The site on this DUF177 domain-containing protein from Acholeplasmataceae poses a problem of mixed chemistry. Its helices and loops put leucines and aromatic rings beside carboxylates, so a binder has to cover greasy surface without stranding the neighbouring charges.

Target: MKIETKLLESKTLIDNPIDLNYLINDAADIISLNDVNVKGTIYRKYDEVTFNLTVTLDVVQKCTYTLKPVTYPLTFDTEILFSNDLETYDYVPTDIIDLDEVIFAEILLHKEVNVYHESANPSDFQDPKETHPAFKSLKEKYKD

Starting nanobody: EVQLVESGGGLVQAGGSLRLSCVASGITEPSIQMAWYRQPPGNERDWVATIIFDYTKYADSVKGRFTVSRDNAKNTLYLQMNSLEPEDTATYYCWDYDYNIWGQGTLVTVSS

In silico complex, binder last:
């Protein structure tokens, strides 16, 4: 769903399911995103857009060692600011916001980096994908 | 067989600008998430900027000075660095989250 920022009202409520599986890249560790629901409010003030959302879904993700599917629930609240204010913004402003891509990006920032199938034995496999410091920083920033 | 190659580093005076490039080869479709990191001499690798699709995020130390972008047709990630400071001296690495791979790095030296 694409949003023209100039056409946004000052407040828009959303509470609906979305299908994000068409955005999944075969190289990525996500197999599927099931039952994605987005609830919250989109605010517009002049050239700023703020999203205040609760996202719920089930993530199906490749086990870090076996690549077998692991399903887990994910629920998070997020507040996203599109602004020209260099001290506060989360995203650079755009004339068109793709809500599907925004929510997918937020899921990537909140999902588990590594997941393990119950049959996995870490000692039998190569080193797992490391959590990079900046990846941790982004995840921690948005949790707070 | 996926590889990332950074380029565009070099020596620049404080207040100057550089544009770094990271070319991805061996990919079948554009990566969803890529990032720039830097490692100052003798220090740990620090996050600089991330791009997910066309949405960008920046470390506080570079906001307003650095811009990340990409050209999916060329499989190239860019970092435009303006108003460079001596503290920006580092080896800059691109990272592809989807494939979990790093480039070799490109050295940026900012002299006072």
């Amino acid at each position: 769903m694409k949003i023209e920022t100039k056409l946004l009202e000052s407040k828009t409520l959303i509470d609906n399911p979305i299908d994000l599986n068409y955005l999944i890249n075969d190289a990525a560790d996500i197999i599927s995103l099931n039952d994605v629901n987005v609830k919250g409010t989109i605010y517009r003030k002049y050239d700023e857009v703020t999203f205040n959302l609760t996202v719920t879904l089930d993530v199906v993700q490749k086990c870090t060692y076996t690549l077998k599917p692991v399903t887990y629930p994910l629920t998070f609240d997020t507040e996203i600011l599109f602004s020209n204010d260099l001290e506060t913004y989360d995203y650079v402003p755009t004339d068109i916001i793709d809500l599907d891509e925004v929510i997918f990006a937020e899921i990537l920032l909140h999902k588990e980096v590594n997941v393990y199938h119950e049959s996995a034995n870490p000692s039998d496999f190569q080193d797992p994908k490391e959590t990079h410091p900046a990846f941790k920083s982004l995840k921690e920033k948005y949790k707070d | 067989e996926v590889q990332l190659v950074e380029s565009g580093g070099g020596l620049v005076q404080a207040g100057g600008s550089l544009r770094l490039s990271c070319v991805a080869s061996g990919i079948t479709e554009p990566s969803i998430q890529m990032a720039w990191y830097r490692q100052p001499p003798g220090n740990e690798r620090d996050w600089v900027a991330t791009i997910i699709f066309d949405y960008t995020k920046y470390a506080d130390s570079v906001k307003g000075r650095f811009t990340v972008s990409r050209d999916n047709a060329k499989n190239t990630l860019y970092l435009q660095m303006n108003s460079l400071e001596p503290e920006d001296t580092a080896t800059y690495y691109c990272w592809d989250y989807d494939y979990n791979i790093w480039g070799q790095g490109t050295l940026v030296t900012v002299s006072s």

Numbering is sequential along each chain, with no antibody scheme. Every structure and outcome here is a computed prediction, and nothing was measured in an assay.

In the starting model, CDR1 lay against the target's N25, CDR2 reached the helix around F104 and the loop around D90, and CDR3 met A27, D29 and K111. A script made each mutant from the current lead, initially this design.

## Mutant 1: I52M and F53N

With I52M and F53N, the nanobody was predicted to bind far worse. Its I52 had packed against the target's A105 and L109, and its F53 against L23, E101 and F104. The mutant had no reliable pose. Replacing a ring with a small amide plausibly cost hydrophobic contact, but either mutation could have been responsible.

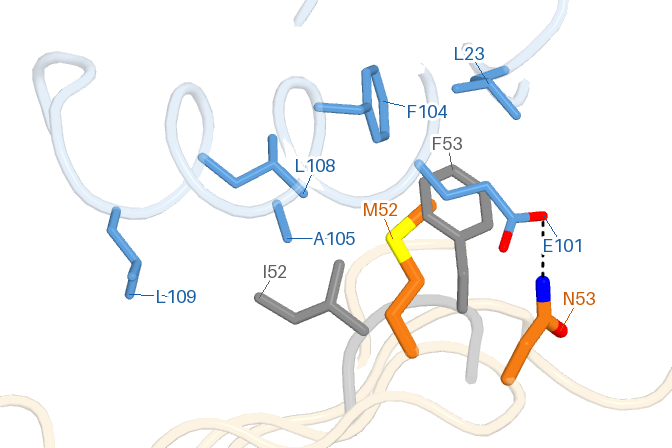
I52M and F53N near target F104, A105 and L109, with old side chains gray, new ones orange and target residues blue. In every panel, a dashed line is a polar contact in that particular model; only those that persist from model to model count as bonds in the text.

## Mutant 2: Y58R

Y58R left the modelled interaction essentially unchanged. The tyrosine had only grazed the target's Y89, whereas arginine hydrogen-bonded to the backbone of L86 and Y89. The pose shifted, however, and the binder's P30 lost its backbone hydrogen bond to target N25, perhaps cancelling the gain. The starting design remained the current lead.

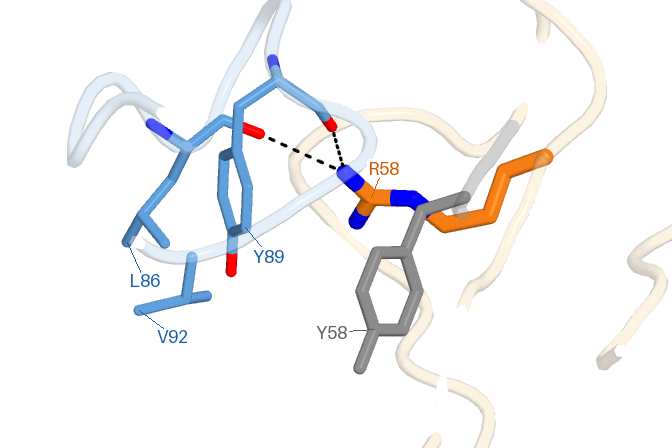
Y58R with target L86, Y89 and V92.

## Mutant 3: Y55K and K57D

The pair Y55K and K57D scored far below the current lead. The binder's Y55 had nestled among target F82, Y91, E101 and V102 and hydrogen-bonded to the target's D98 backbone, while K57 formed a salt bridge with D90. No dependable pose emerged. Losing the ring and offering D90 a like charge were both plausible causes.

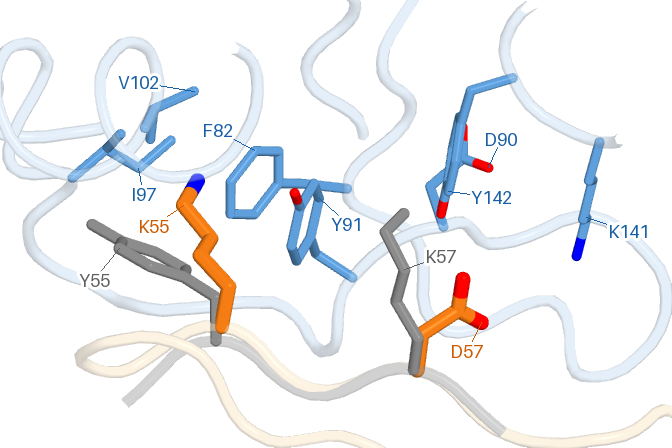
Y55K and K57D laid onto the earlier pose, near target F82, D90 and Y91.

## Mutant 4: F53A and Y99L

Combining F53A with Y99L made the modelled interaction much weaker. The binder's Y99 had rested on target A27, and alanine could hardly replace the F53 ring against L23 and F104. The complex could not be placed with confidence, and the two effects were inseparable.

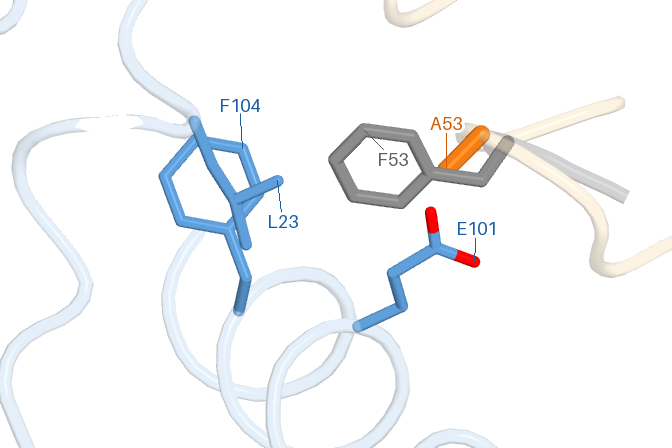
F53A with target L23, E101 and F104.

## Mutant 5: F53Y

F53Y on its own was predicted to bind far worse. One added hydroxyl left the nanobody without a trustworthy pose. The spot beside the target's L23, E101 and F104 may have had no room for that group or no partner for it, suggesting that aromaticity alone was insufficient.

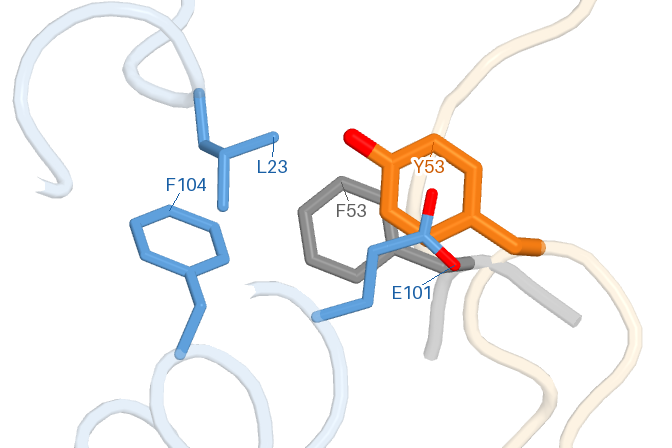
F53Y beside target L23, E101 and F104.

## Mutant 6: Y58F and Y97F

Together, Y58F and Y97F scored about level with the current lead. The binder's F58 made no lasting contact, while F97 gave up the tyrosine's hydrogen bonds to target D29 and K111 and packed on F135. Among other rearrangements, the binder's K57 gained a salt bridge to E106 and its N100 left K129. Gains and losses apparently balanced, and neither mutation was kept.

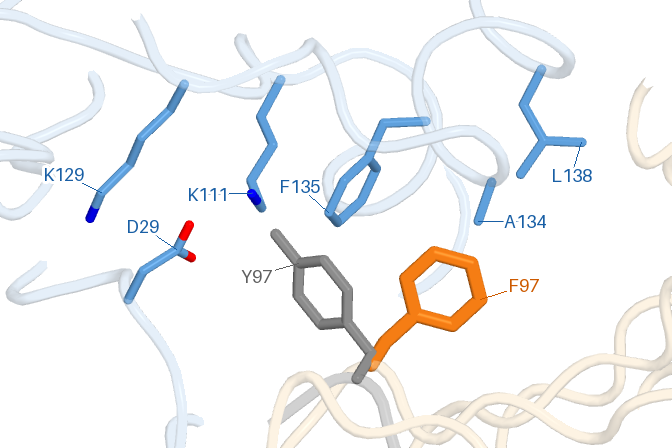
Y97F with target D29, K111 and F135.

## Mutant 7: E29Q and F53D

The modelled interaction became far weaker with E29Q and F53D. The binder's E29 had touched target N25 and hydrogen-bonded to the D26 backbone, despite sitting near that residue's like charge. No convincing pose remained. Any relief from neutralising E29 was probably outweighed by putting a carboxylate where F53 had met the target's L23, F104 and acidic E101.

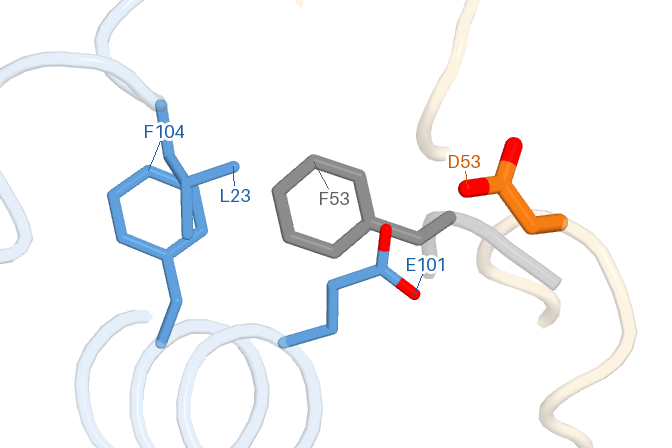
F53D near target L23, E101 and F104.

## Mutant 8: Y55R and K57R

A mutant carrying Y55R and K57R was predicted to bind much worse. It had no credible pose, although arginine could in principle have preserved the salt bridge to target D90. Suspicion therefore fell on position 55, where a charge again replaced a ring packed against the target's F82 and V102, though this mutation was not isolated.

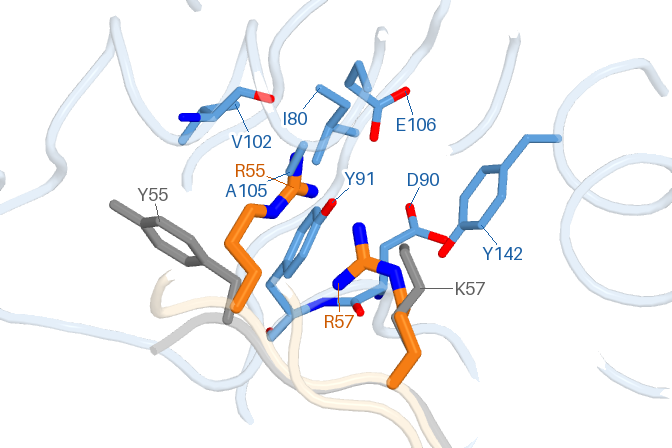
Y55R and K57R laid onto the earlier pose, near target D90, Y91 and V102.

## Mutant 9: Y55L and Y58R

With Y55L and Y58R, the modelled interaction became far stronger. Leucine packed on the target's D90, Y91 and A105, abandoning the tyrosine's contacts with F82, D98, E101 and V102. Arginine lay against Y89 and hydrogen-bonded to the L86 backbone. The binder's D54 now touched Y91, and its T56 hydrogen-bonded to the D90 backbone, while CDR1 lost contacts with N25 and F53 left L23.

Since Y58R alone had been neutral, leucine probably made the difference, by itself or with arginine. The smaller side chain may have let CDR2 settle against the target's loop. This mutant became the current lead.

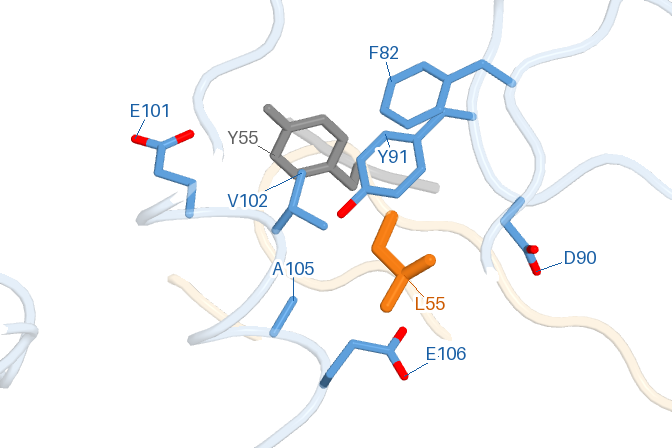
Y55L with target D90, Y91 and A105.

## Mutant 10: R58L

R58L scored below the new current lead. Leucine kept neither the arginine's hydrogen bond to the target's L86 backbone nor its packing on Y89, and the binder's T56 lost a hydrogen bond to D90. In this background, a long hydrogen-bond donor seemed to help hold the loop.

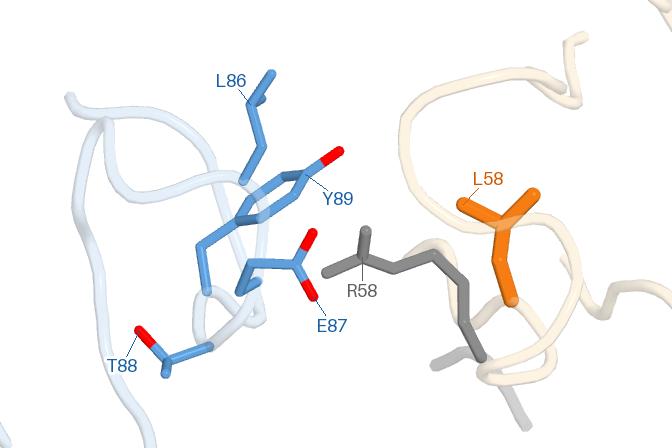
R58L beside the target loop from L86 to Y89.

## Mutant 11: I52L and D54E

The conservative pair I52L and D54E was predicted to bind far worse. Leucine retained the target's A105 and L108 and added L109, while glutamate still packed on Y91. The contacts did not explain the drop.

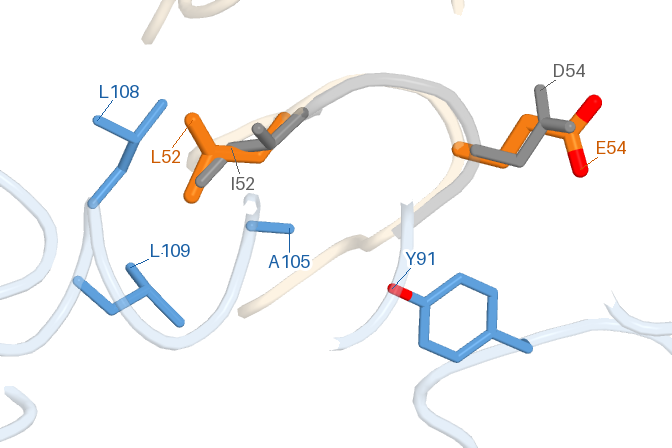
I52L and D54E with target Y91, A105, L108 and L109.

## Mutant 12: I52V and D54Q

I52V with D54Q weakened the modelled interaction. Valine touched the target's A105, L108 and L109, and glutamine kept Y91 while removing a like charge near E101. The binder's T67 and Y97 also picked up Y89 and K129, respectively. Again the contacts offered no explanation; exact side-chain shape may have mattered at either position.

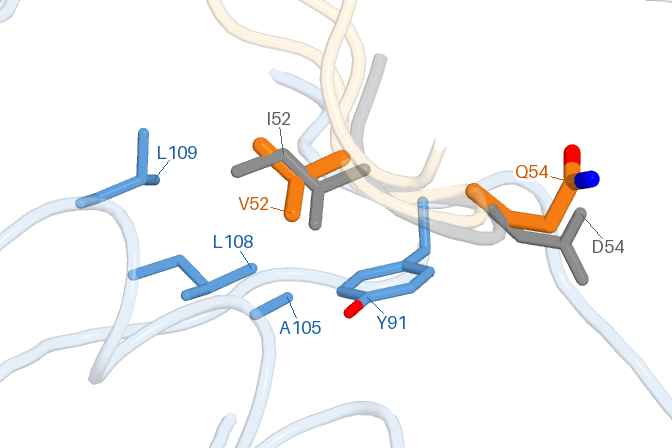
I52V and D54Q with target Y91, A105, L108 and L109.

## Mutant 13: T56N

T56N was predicted to bind better. Asparagine kept the backbone-to-backbone hydrogen bond with target D90, gave up threonine's other bond to that backbone, and packed on Y89. The binder's W95 also gained contact with A134. A flat amide may suit the tyrosine ring better than branched threonine did. This mutant became the current lead.

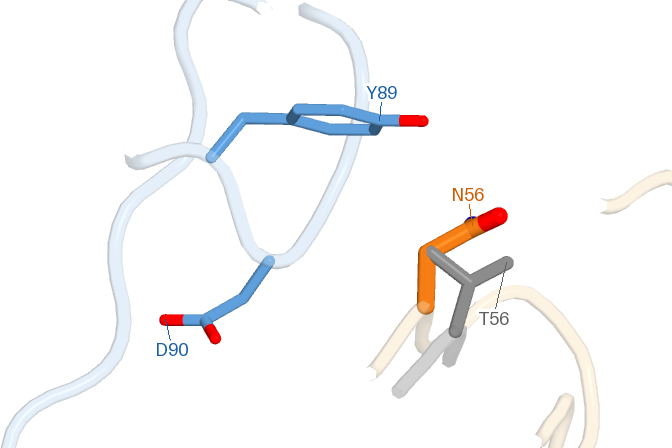
T56N with target Y89 and D90.

## Mutant 14: L55K and R58A

Introducing L55K and R58A gave a far weaker modelled interaction. Lysine formed salt bridges with the target's D90 and E106 but lost A105, and alanine surrendered the arginine's packing and backbone hydrogen bond at Y89. The pose shifted, and the binder's Y37 let go of A134. The new ion pairs, which carry a desolvation cost, apparently could not repay the combined losses.

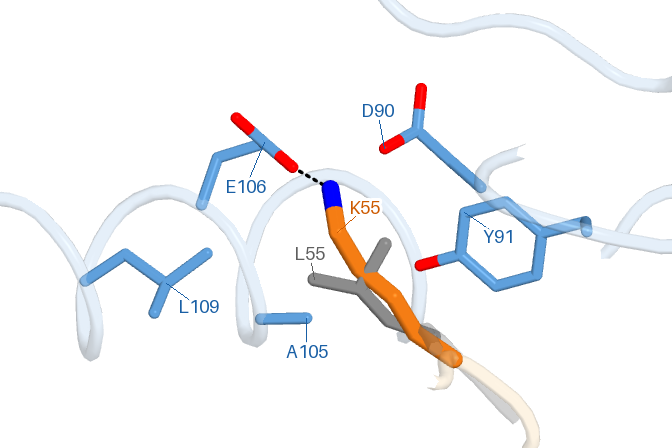
L55K with target D90, A105 and E106.

## Mutant 15: Q33W and D98M

Q33W and D98M together scored above the current lead. Where glutamine had only brushed the target's L108 and L138, tryptophan packed on both. Methionine traded the aspartate's hydrogen bond to N25 for packing along D26, A27 and A28. The binder's I32 and Y97 gained packing too, though L55 lost L109. Both mutations plausibly buried more nonpolar surface, but neither was tested alone. Both were kept.

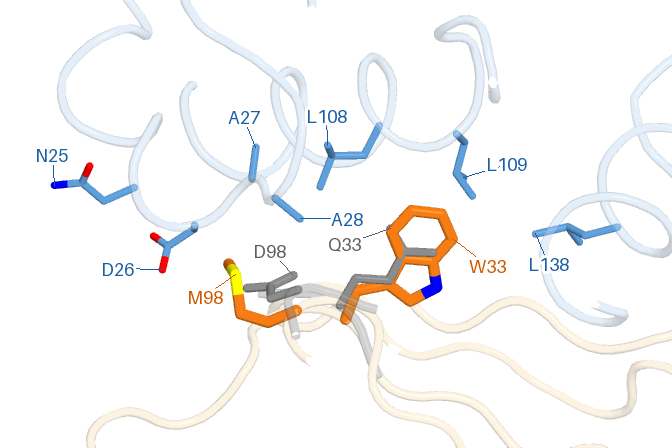
Q33W and D98M with target N25 to A28, L108 and L138.

## The resulting design

Mutant 15 was the best overall, carrying Q33W, Y55L, T56N, Y58R and D98M. It was predicted to bind far better than the starting design, with a confidently modelled interface.

Final sequence: EVQLVESGGGLVQAGGSLRLSCVASGITEPSIWMAWYRQPPGNERDWVATIIFDLNKRADSVKGRFTVSRDNAKNTLYLQMNSLEPEDTATYYCWDYMYNIWGQGTLVTVSS

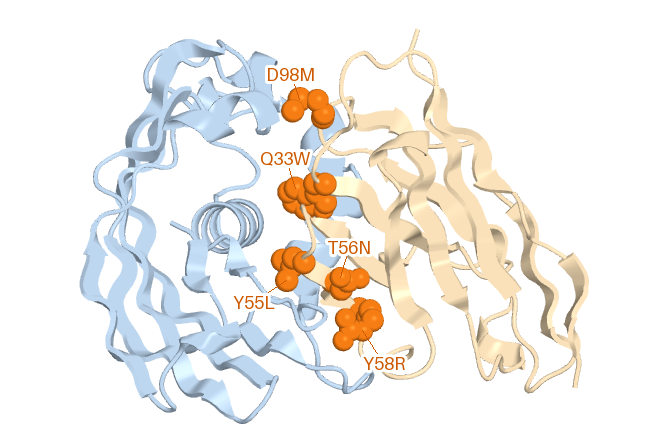
The whole final complex, with the target pale blue, the binder pale orange and side chains that differ from the start as orange spheres.

## What this target wants

The predictions favored hydrophobic cover for the target's helices, with binder F53 on F104, I52 on A105, L108 and L109, and I32 and W33 on L108. Along the target's Y89 to Y91 loop, they favored a compact nonpolar L55, an amide at 56, K57 paired with D90, and R58 reaching the backbone. Binder Y97 and M98 covered the stretch from D26 to D29, while Y37, W47, W95 and W102 met the region from H132 to Y142.

They argued against replacing F53, even with tyrosine, and against a short nonpolar residue at 58 once L55 was present. Positive charge at 55 and changes at 52 and 54 also fared poorly, though always in pairs. Added salt bridges or relieved repulsion did not guarantee better predicted binding; the gains came with new packing and backbone hydrogen bonds.